A single tryptophan appears in the sequence of the target, a BON domain-containing protein from Chitinophagaceae. It sits in a loop, among the helices and strands that make up the site for the antibody Fv examined here. Every structure and every effect on binding below is a computational judgement of a modelled interface, not a measurement.

Target sequence: MSSSDFDKHSEELQEKVRLSREAFEIATQLGMKLRTRFQIADLNVAATIQQELVITGRIKSETEREEIMQFLYTEMPGWHINLNLSSVQE

Starting antibody: VH: QVQLQQSGAELARPGASVKLSCKASGYTFTSGWMQWLKQRPGQGLEWIGAIYPYNGDTKFTQKFKDKATLTADKSSTTAYMQLSSLASEDSAVYYCARGYGLRPYLAYWGQGTTLTVSS VL: QAVVTQESALTTSPGETVTLTCRSSTGAVTEDHYANWVQEKPDHLFTGLIGGTSNRIPGVPARFSGSLIGDKAALIITGAQTEDEAIYFCALTYIGLWVFGGGTKLTVL

Predicted structure:
Amino acid sequence: MSSSDFDKHSEELQEKVRLSREAFEIATQLGMKLRTRFQIADLNVAATIQQELVITGRIKSETEREEIMQFLYTEMPGWHINLNLSSVQE
Amino acid sequence: QVQLQQSGAELARPGASVKLSCKASGYTFTSGWMQWLKQRPGQGLEWIGAIYPYNGDTKFTQKFKDKATLTADKSSTTAYMQLSSLASEDSAVYYCARGYGLRPYLAYWGQGTTLTVSS
Amino acid sequence: QAVVTQESALTTSPGETVTLTCRSSTGAVTEDHYANWVQEKPDHLFTGLIGGTSNRIPGVPARFSGSLIGDKAALIITGAQTEDEAIYFCALTYIGLWVFGGGTKLTVL
Repeated sequence: MSSSDFDKHSEELQEKVRLSREAFEIATQLGMKLRTRFQIADLNVAATIQQELVITGRIKSETEREEIMQFLYTEMPGWHINLNLSSVQE
Repeated sequence: QVQLQQSGAELARPGASVKLSCKASGYTFTSGWMQWLKQRPGQGLEWIGAIYPYNGDTKFTQKFKDKATLTADKSSTTAYMQLSSLASEDSAVYYCARGYGLRPYLAYWGQGTTLTVSS
Repeated sequence: QAVVTQESALTTSPGETVTLTCRSSTGAVTEDHYANWVQEKPDHLFTGLIGGTSNRIPGVPARFSGSLIGDKAALIITGAQTEDEAIYFCALTYIGLWVFGGGTKLTVL
């Protein structure tokens, strides 16, 4: 690995670190908004450096699931949303 | 620096197909959607759709759903748009664009590819 | 089918503050429309200015700012300069899809 290749490799790693920090901040902010607006038990919000959003938790009904999905489409334009919510009846 | 380098001008006949390319550099190619836009002379911009290079998922406006096909090659960090069944209304400048970091802003734009469809 | 409407043209002078607006046919523009402002200069040179209503993209001069004013999104150029003569597009999202306004041609005399 040449000196030039090492420098490029180091900068790629630093970019991934910056993107990971950004993803964590985004997930944290979204988690706070979701907790304020909805009642979701055991809520977990994760965001990846690929703009993938993974949300898990438990809700009371499928009506609430639809409301949460609509909120996410509005709040997270340009993200790929993976909403894994279960209901009490499930 | 984010850089989107688009393929050169295209001249095509009605009924043909064309494949436009957008070579990305200066960022993690799989960390967001690549947007595609159309601008006809004297008209504003139209959003065509987007591709998610990480897994190849796409979304389109209804107008372009049967006109455009989006693909991406992760190894070459290149996005592609194929336009089919070309007609005179497809003559336009086509752009690729992407967000800033993980934010889906319309931040960075390619230089555009001019497509001319003539008999 | 949402329609995004902008002033077709505005004229200003160097040093003046000018405000461009962006209206949605569906009602008031909110933070949920994720308003973006894009500058077009000759020849087809597009540059993002503002995303998510008010967030300046890095490298964009501080004289450009974005906000919501009344029912509209706004791009504010504080102390316009001659190089700001351009076409400015607004884009709003509707359930993850972008709709552009017709663009505002800004003349700086």

Residues are numbered sequentially along each chain, not by an antibody convention. Antibody residues are marked heavy-chain or light-chain. Each variant is built on the best design so far, called the baseline, and compared with it.

## Variant 1: the start of CDR-H1

Heavy-chain tyrosine 27 changes to phenylalanine and threonine 28 to alanine. The tyrosine only grazes the target's helical Glu15, while the threonine hydrogen-bonds to it through both backbone and side chain.

Per the model, the pair probably impairs recognition of the target, and the baseline stays. No reliable pose emerges. Alanine offers neither a hydroxyl nor much packing surface, which may explain the loss, although both positions change together.

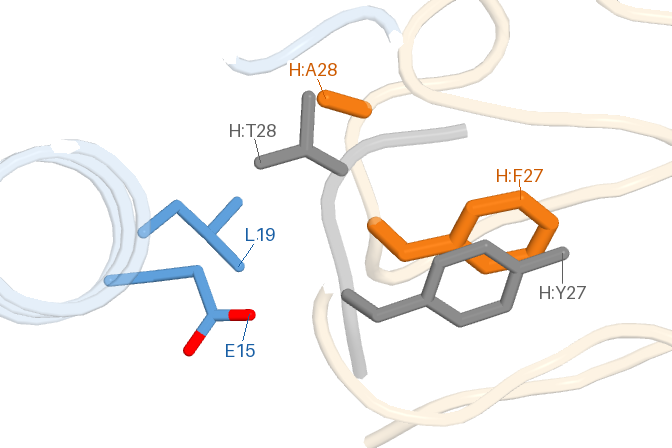
Heavy-chain threonine 28 to alanine and tyrosine 27 to phenylalanine beside target Glu15 and Leu19, with old side chains in gray, new ones in orange and target residues in blue. Here and below, any dashes link polar atoms that lie close in one sampled model; the text follows the consensus of the predictions, so the two can differ.

## Variant 2: all three heavy-chain loops

The heavy-chain substitutions are glycine 32 to proline, lysine 59 to serine, leucine 102 to histidine and proline 104 to histidine. The first two residues make only glancing contacts, and the proline rests on target Pro77. The leucine fills a pocket lined by the target's Leu19, Glu22, Ala23, Ile49, Gln51 and Trp79, with its backbone hydrogen-bonded to Glu22, Gln51 and Trp79.

It seems from the prediction that this variant binds far less strongly than the baseline, and it is dropped. It cannot be placed with confidence. A polar ring in a largely hydrophobic pocket is a plausible culprit.

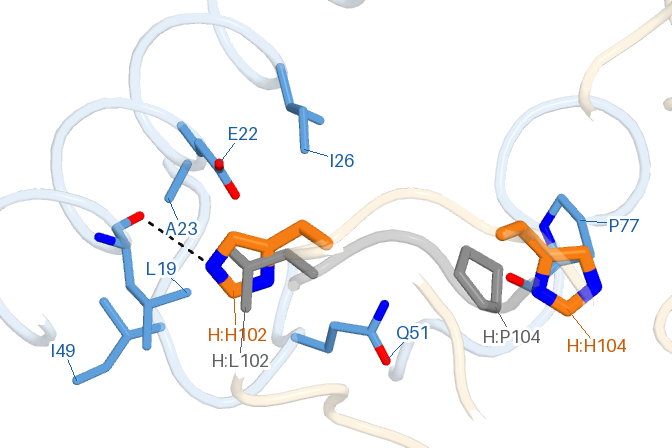
Heavy-chain leucine 102 to histidine and proline 104 to histidine, with target Leu19, Glu22, Ile49 and Pro77.

## Variant 3: an aromatic residue in each chain

Heavy-chain tryptophan 33 becomes tyrosine and light-chain tyrosine 34 becomes phenylalanine. The tryptophan lies against target Gly78 and hydrogen-bonds to that residue's backbone and to Gln51. The tyrosine packs against target Pro77.

This variant looks like a better binder in the model and becomes the baseline. Heavy-chain Tyr33 gives up those bonds but packs against target Gly78 and His80, while light-chain Phe34 covers target Glu75 as well as Pro77. New hydrogen bonds join heavy-chain Ser31, heavy-chain Gly32 and light-chain Gly96 to the target backbone at Ile49, Gln50 and Tyr73, respectively. The smaller side chains may let the loops settle closer.

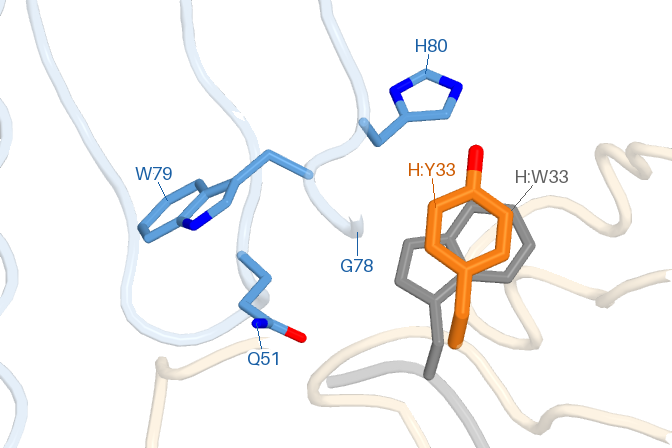
Heavy-chain tryptophan 33 to tyrosine, with target Gln51, Gly78, Trp79 and His80.

## Variant 4: CDR-H3 and CDR-L3

Heavy-chain arginine 103 changes to asparagine, light-chain threonine 93 to valine and light-chain glycine 96 to alanine. The arginine lies along target Glu22 and Ile26, forming a salt bridge with the glutamate. The threonine touches target Pro77, and the glycine makes the backbone bond to target Tyr73.

So modified, the antibody is predicted to underperform the baseline by a wide margin and is set aside. Its pose is uncertain. Asparagine lacks arginine's reach and charge, and a methyl group replacing the glycine's hydrogen could also disturb CDR-L3.

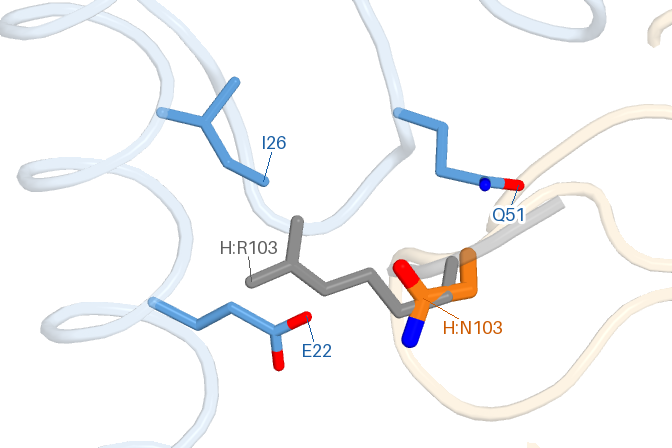
Heavy-chain arginine 103 to asparagine, with target Glu22, Ile26 and Gln51.

## Variant 5: the tip of CDR-H3

Heavy-chain leucine 102, in the pocket beside target Trp79, becomes asparagine. Heavy-chain arginine 103, paired with target Glu22, becomes leucine.

Per the model, these substitutions probably impair recognition severely, so neither is kept. No dependable complex forms. Asparagine is close to leucine in size, but burying its amide among nonpolar groups is likely to be costly. Moving the leucine one position along does not appear to compensate.

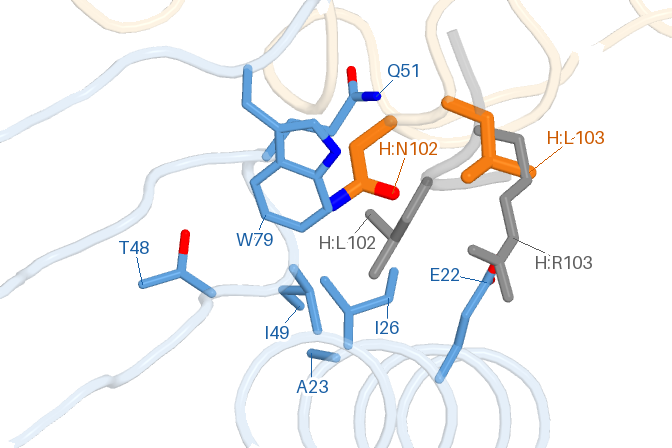
Heavy-chain leucine 102 to asparagine and arginine 103 to leucine, laid onto the earlier design's pose near target Glu22, Ile26, Ile49 and Trp79.

## Variant 6: two positions in each chain

Heavy-chain tyrosine 33, against target Gly78 and His80, becomes leucine, and heavy-chain leucine 102, in the pocket, becomes serine. Light-chain aspartate 32, which touches target Thr74 near the like-charged Glu75, becomes serine. Light-chain isoleucine 95, against target Tyr73, becomes tyrosine.

The calculation suggests that this variant binds much less strongly, and the baseline stands. The model finds no convincing pose. Serine would leave the pocket mostly empty, which could mask any benefit of removing the charge repulsion.

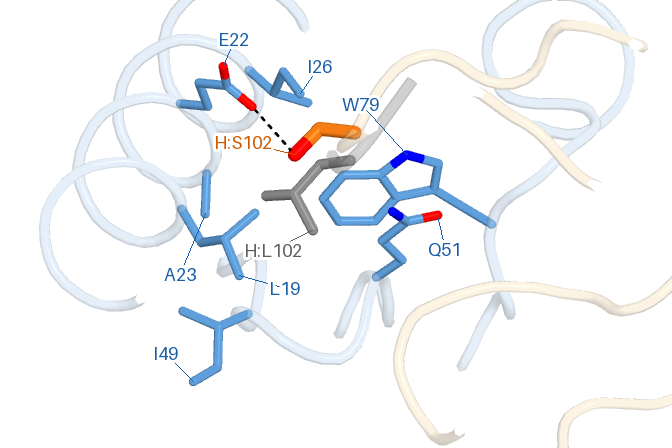
Heavy-chain leucine 102 to serine, with target Leu19, Ala23, Ile49 and Trp79.

## Variant 7: serine, proline and glycine

Heavy-chain serine 31 changes to leucine, heavy-chain proline 104 to arginine and light-chain glycine 96 to proline. The serine and glycine bond to the target backbone at Ile49 and Tyr73, and the proline packs against target Pro77.

The variant looks like a far worse binder in the prediction and is discarded. Its placement is unresolved. Leucine has no hydroxyl to bond with, and removing one proline while adding another may reshape both CDR3 loops.

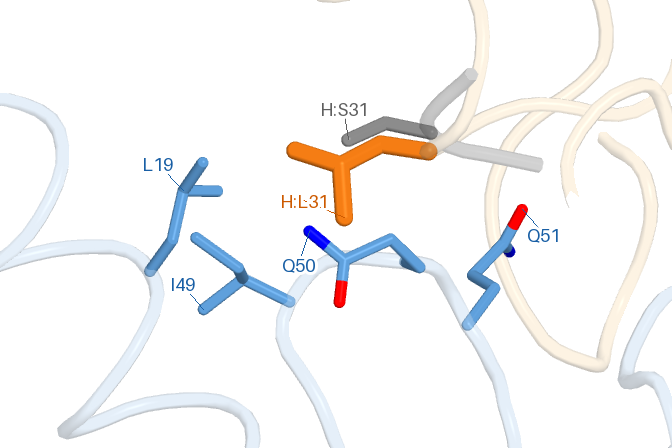
Heavy-chain serine 31 to leucine, laid onto the earlier design's pose near target Ile49, Gln50 and Gln51.

## Variant 8: rearranging the tyrosines

In the heavy chain, tyrosine 33 becomes leucine, tyrosine 52 phenylalanine and arginine 103 tyrosine. Light-chain phenylalanine 34 returns to tyrosine. On the target, the first touches Gly78 and His80, the second bonds to the Gln50 backbone and packs against Gln50 and His80, the third pairs with Glu22, and the last covers Glu75 and Pro77.

This combination is computed to fall far short of the baseline and is not kept. Heavy-chain Phe52 loses the bond and shifts toward target Gly78 and Trp79, while heavy-chain Tyr103 keeps the packing but not the salt bridge. Heavy-chain Leu33 still touches target Gly78, but light-chain Tyr34 leaves target Glu75. Other hydrogen bonds also disappear, so lost polar contacts may underlie the decline.

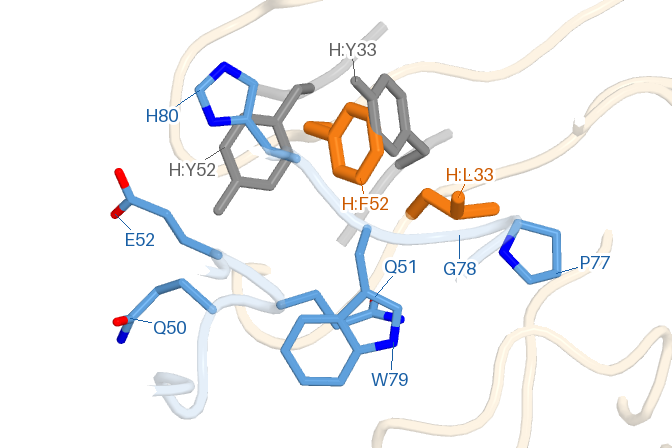
Heavy-chain tyrosine 52 to phenylalanine and tyrosine 33 to leucine, with target Gln50, Gly78, Trp79 and His80.

## Variant 9: CDR-H2 and CDR-L3

Heavy-chain tyrosine 52 changes to glutamine, heavy-chain aspartate 57 to histidine and light-chain isoleucine 95 to methionine. The tyrosine bonds to the backbone of target Gln50, the aspartate bonds to target His80, and the isoleucine packs against target Tyr73.

Per the model, this set probably enhances recognition, and it becomes the baseline. Heavy-chain Gln52 preserves the backbone bond, and heavy-chain His57 packs against target His80 without bonding. Light-chain Met95 spans target Gln70 and Tyr73, plausibly because its flexible side chain reaches farther along the helix. Heavy-chain Tyr33 gains contact with target Gln51, although heavy-chain Ser31 and Gly32 lose their bonds.

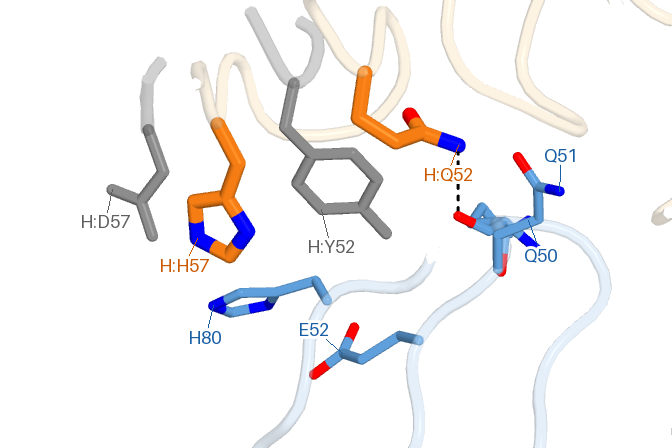
Heavy-chain tyrosine 52 to glutamine and aspartate 57 to histidine, with target Gln50, Glu52 and His80.

## Variant 10: two shorter side chains

Heavy-chain glutamine 52, which packs against and bonds to target Gln50, becomes asparagine. Light-chain methionine 95, on target Gln70 and Tyr73, returns to isoleucine.

It seems that this variant binds less strongly in the model, so the baseline holds. The asparagine keeps the bond but loses the packing, and the isoleucine only brushes the target helix. Reduced reach at either position could be responsible.

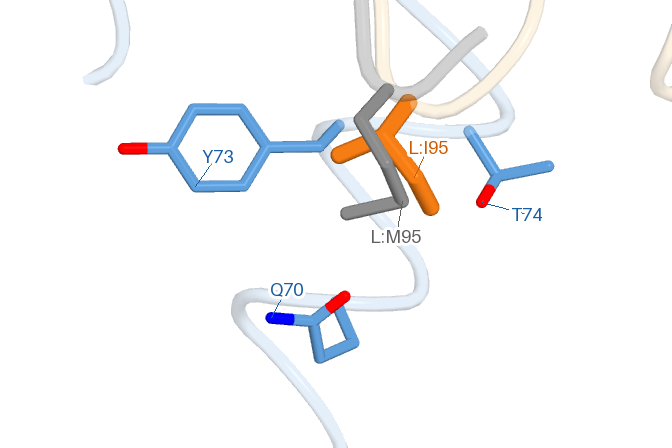
Light-chain methionine 95 to isoleucine, with target Gln70, Tyr73 and Thr74.

## Variant 11: heavy-chain position 52

Heavy-chain glutamine 52, against target Gln50, now changes to asparagine alone.

This variant looks like a worse binder by computation and is dropped. The bond again survives while the packing goes. Hydrogen bonds gained elsewhere, including one from heavy-chain Asn55 to target Glu52, do not rescue it. In this setting, glutamine's extra methylene appears to supply useful contact.

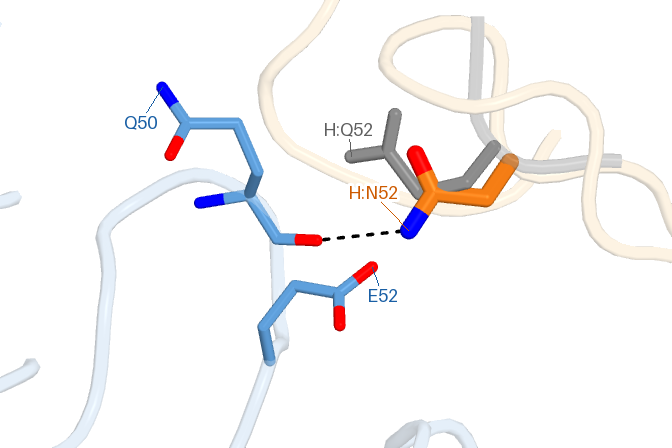
Heavy-chain glutamine 52 to asparagine, with target Gln50 and Glu52.

## Variant 12: CDR-H1 and CDR-H2

The heavy-chain substitutions are tyrosine 27 to histidine, glycine 32 to proline, tyrosine 33 to phenylalanine and tyrosine 54 to valine. The first two residues scarcely meet the target. The third lies against target Gln51 and Gly78, and the fourth against target Gln50.

The resulting antibody is predicted to underperform the baseline, which remains. The histidine makes no steady contact, the proline stays peripheral, and the valine retains target Gln50. The phenylalanine loses its packing against target Gln51, and heavy-chain Thr28 loses its backbone bond to target Glu15. A slightly displaced CDR-H1 could account for both losses.

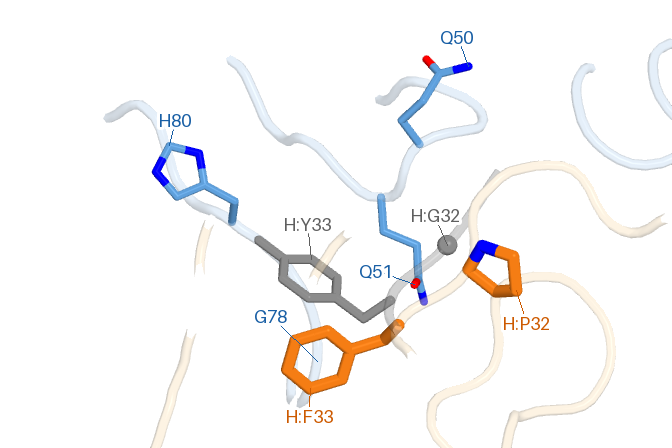
Heavy-chain tyrosine 33 to phenylalanine and glycine 32 to proline, with target Gln50, Gln51, Gly78 and His80.

## Variant 13: CDR-H1, CDR-H2 and CDR-L2

Heavy-chain threonine 28, bonded to target Glu15 and touching Lys16, becomes isoleucine. Heavy-chain glutamine 52, on target Gln50, becomes asparagine, and heavy-chain histidine 57, on target His80, returns to aspartate. Light-chain isoleucine 57, which has no steady target contact, becomes leucine.

Per the model, the combination probably enhances recognition, and all four substitutions enter the baseline. Heavy-chain Ile28 trades hydrogen bonds for packing against target Glu15 and Lys16, whose aliphatic stems can accommodate a nonpolar neighbour. The asparagine keeps its bond, the aspartate packs against target His80, and the leucine stays clear of the target. Heavy-chain Tyr33 now reaches target Trp79, and heavy-chain Tyr54 and Asn55 engage target Glu52. Since the asparagine alone is unfavourable, its companions presumably offset or alter its effect.

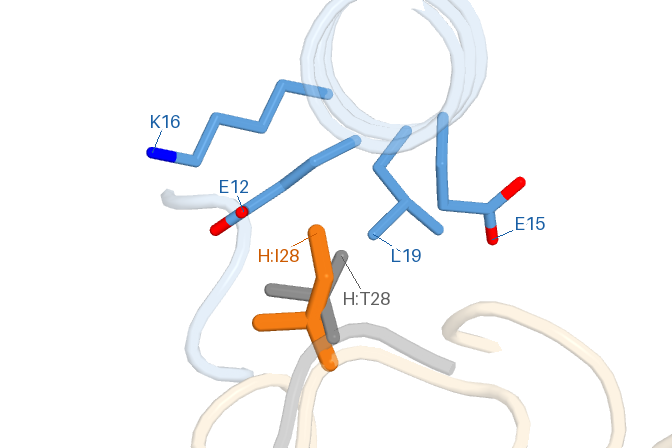
Heavy-chain threonine 28 to isoleucine, with target Glu12, Glu15, Lys16 and Leu19.

## Variant 14: heavy-chain position 32

Heavy-chain glycine 32, which only skims target Gln51, changes to histidine.

It seems that this variant binds more strongly in the prediction, and it becomes the baseline. The histidine merely brushes target Leu19 and Gln51, so its own contacts explain little. However, heavy-chain Ser31 and Tyr33 gain bonds to the target backbone at Ile49 and His80. The substitution may act by positioning its neighbours.

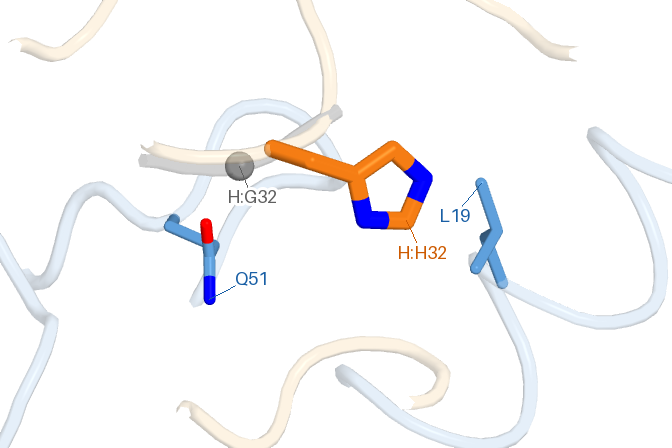
Heavy-chain glycine 32 to histidine, with target Leu19 and Gln51.

## Variant 15: three aliphatic replacements

Heavy-chain threonine 30 becomes isoleucine, tyrosine 54 methionine and leucine 102 isoleucine. The threonine grazes target Gln50, the tyrosine covers target Gln50 and Glu52, and the leucine occupies the pocket.

The variant looks like a much worse binder in the model and is discarded. No trustworthy pose results. Isoleucine branches nearer the backbone than leucine does, so the pocket may select for shape as well as hydrophobicity, though the other substitutions could contribute.

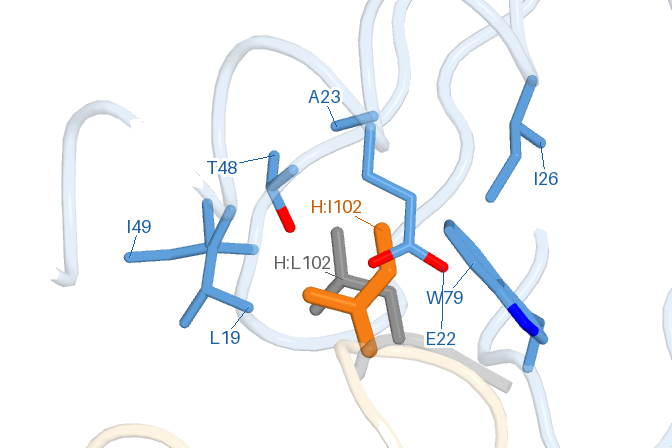
Heavy-chain leucine 102 to isoleucine, with target Leu19, Ala23, Ile49 and Trp79.

## Variant 16: CDR-H1 and CDR-H3

Heavy-chain tyrosine 33 and tyrosine 100 each become phenylalanine, and arginine 103 becomes serine. The first tyrosine bonds to the backbone of target His80, and the second grazes target Glu22. The arginine packs against target Ile26 but has no salt bridge in this baseline.

This antibody is predicted to underperform the baseline greatly and is not kept. Heavy-chain Phe33 retains its packing but loses the His80 bond, and heavy-chain Phe100 remains marginal. The serine no longer reaches target Ile26, and heavy-chain Asn55 loses its bonds to target Glu52 and His80. Both the missing hydroxyl at heavy-chain position 33 and the shortened side chain are plausible causes.

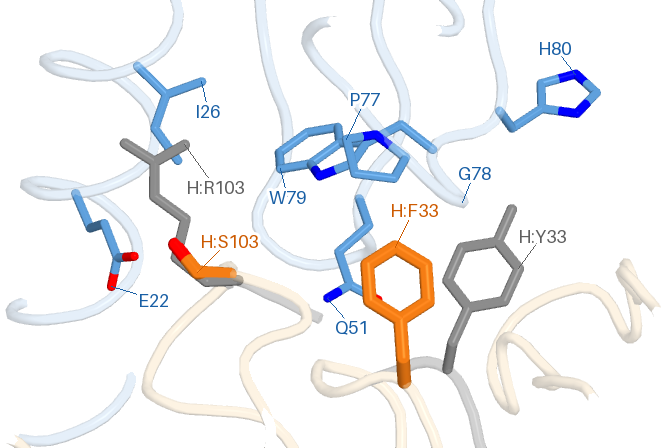
Heavy-chain tyrosine 33 to phenylalanine and arginine 103 to serine, with target Glu22, Ile26, Trp79 and His80.

## Variant 17: a tyrosine in each chain

Heavy-chain isoleucine 28, now against target Glu12, Glu15 and Lys16, becomes tyrosine. Light-chain phenylalanine 34, against target Glu75 and Pro77, also becomes tyrosine.

Per the model, the pair probably impairs recognition severely, and the baseline stays. Heavy-chain Tyr28 retains only target Lys16, suggesting that a large ring fits this helix poorly. Light-chain Tyr34 gains a bond to the backbone of target Glu75, but bonds to target His80 and Tyr73 are lost elsewhere. A new hydrogen bond need not be a net gain.

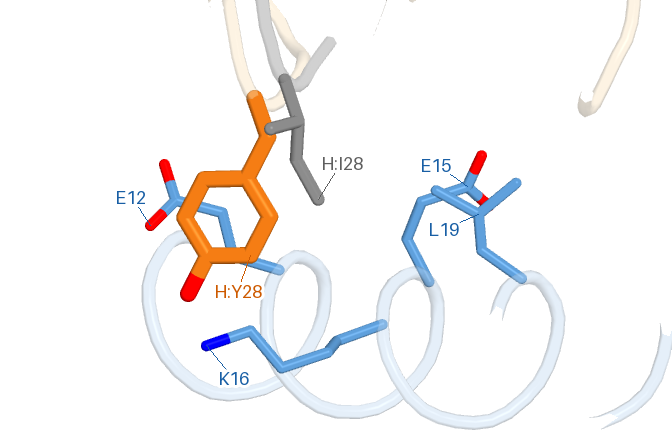
Heavy-chain isoleucine 28 to tyrosine, with target Glu12, Glu15, Lys16 and Leu19.

## Variant 18: three larger side chains

Heavy-chain serine 31 becomes phenylalanine, glycine 101 arginine and leucine 102 phenylalanine. The serine bonds to the backbone of target Ile49, the glycine skims target Leu19 and Glu22, and the leucine fills the pocket.

It seems from the calculation that this variant binds far less strongly, and it is dropped. It has no well-defined pose. So much added bulk probably crowds the pocket and its rim.

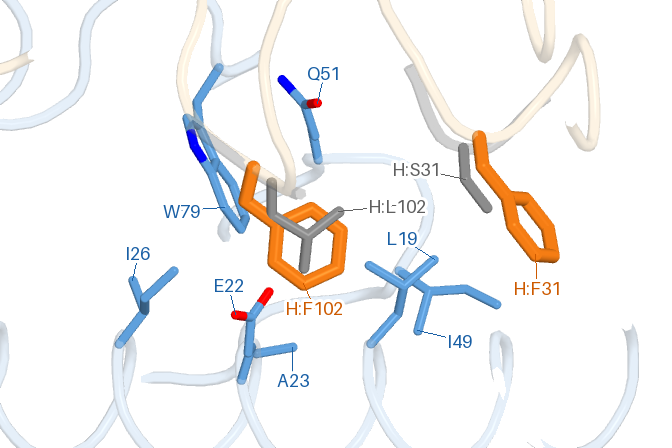
Heavy-chain leucine 102 to phenylalanine and serine 31 to phenylalanine, with target Leu19, Ile49, Gln51 and Trp79.

## The resulting design

The best design is variant 14, which also carries the changes retained from variants 3, 9 and 13. It is predicted to bind far better than the starting antibody, with a confidently modelled interface.

Final antibody: VH: QVQLQQSGAELARPGASVKLSCKASGYIFTSHYMQWLKQRPGQGLEWIGAINPYNGDTKFTQKFKDKATLTADKSSTTAYMQLSSLASEDSAVYYCARGYGLRPYLAYWGQGTTLTVSS VL: QAVVTQESALTTSPGETVTLTCRSSTGAVTEDHFANWVQEKPDHLFTGLIGGTSNRLPGVPARFSGSLIGDKAALIITGAQTEDEAIYFCALTYMGLWVFGGGTKLTVL

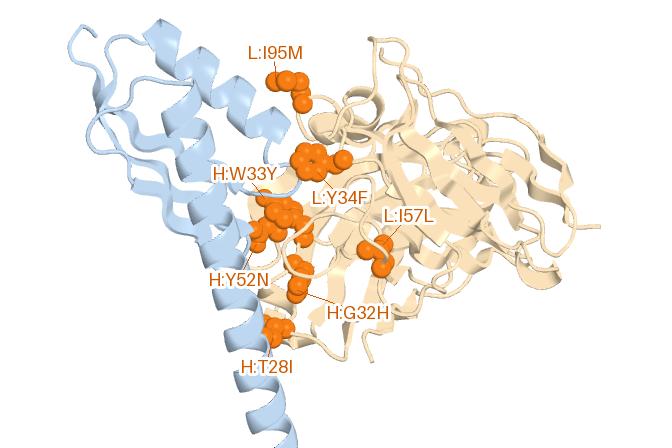
The whole final complex, with the target in pale blue, the antibody in pale orange and side chains that differ from the start as orange spheres.

The predictions favour leucine at heavy-chain position 102, filling the pocket between target Leu19, Ala23, Ile49 and Trp79. Every variant with a polar, differently branched or aromatic replacement fares far worse, although none changes this residue alone. Beside it, they favour keeping heavy-chain Arg103 against target Ile26 and heavy-chain Pro104 against target Pro77.

Around the pocket, the model prefers side chains that hydrogen-bond to the target's exposed backbone: heavy-chain Ser31 to Ile49, Tyr33 to His80, and an amide at position 52 to Gln50. Heavy-chain Asn55 adds bonds to target Glu52 and His80. Heavy-chain His32, the only improvement tested in isolation, appears to support this network.

At the edges, the favoured designs use nonpolar packing: heavy-chain Ile28 on the target helix bearing Glu15, light-chain Phe34 on target Pro77, and light-chain Met95 on target Gln70 and Tyr73. The predictions argue against crowding the pocket, removing groups that bond to the target backbone, introducing proline at heavy-chain position 32, or replacing light-chain Gly96, though these cautions all rest on variants with several substitutions.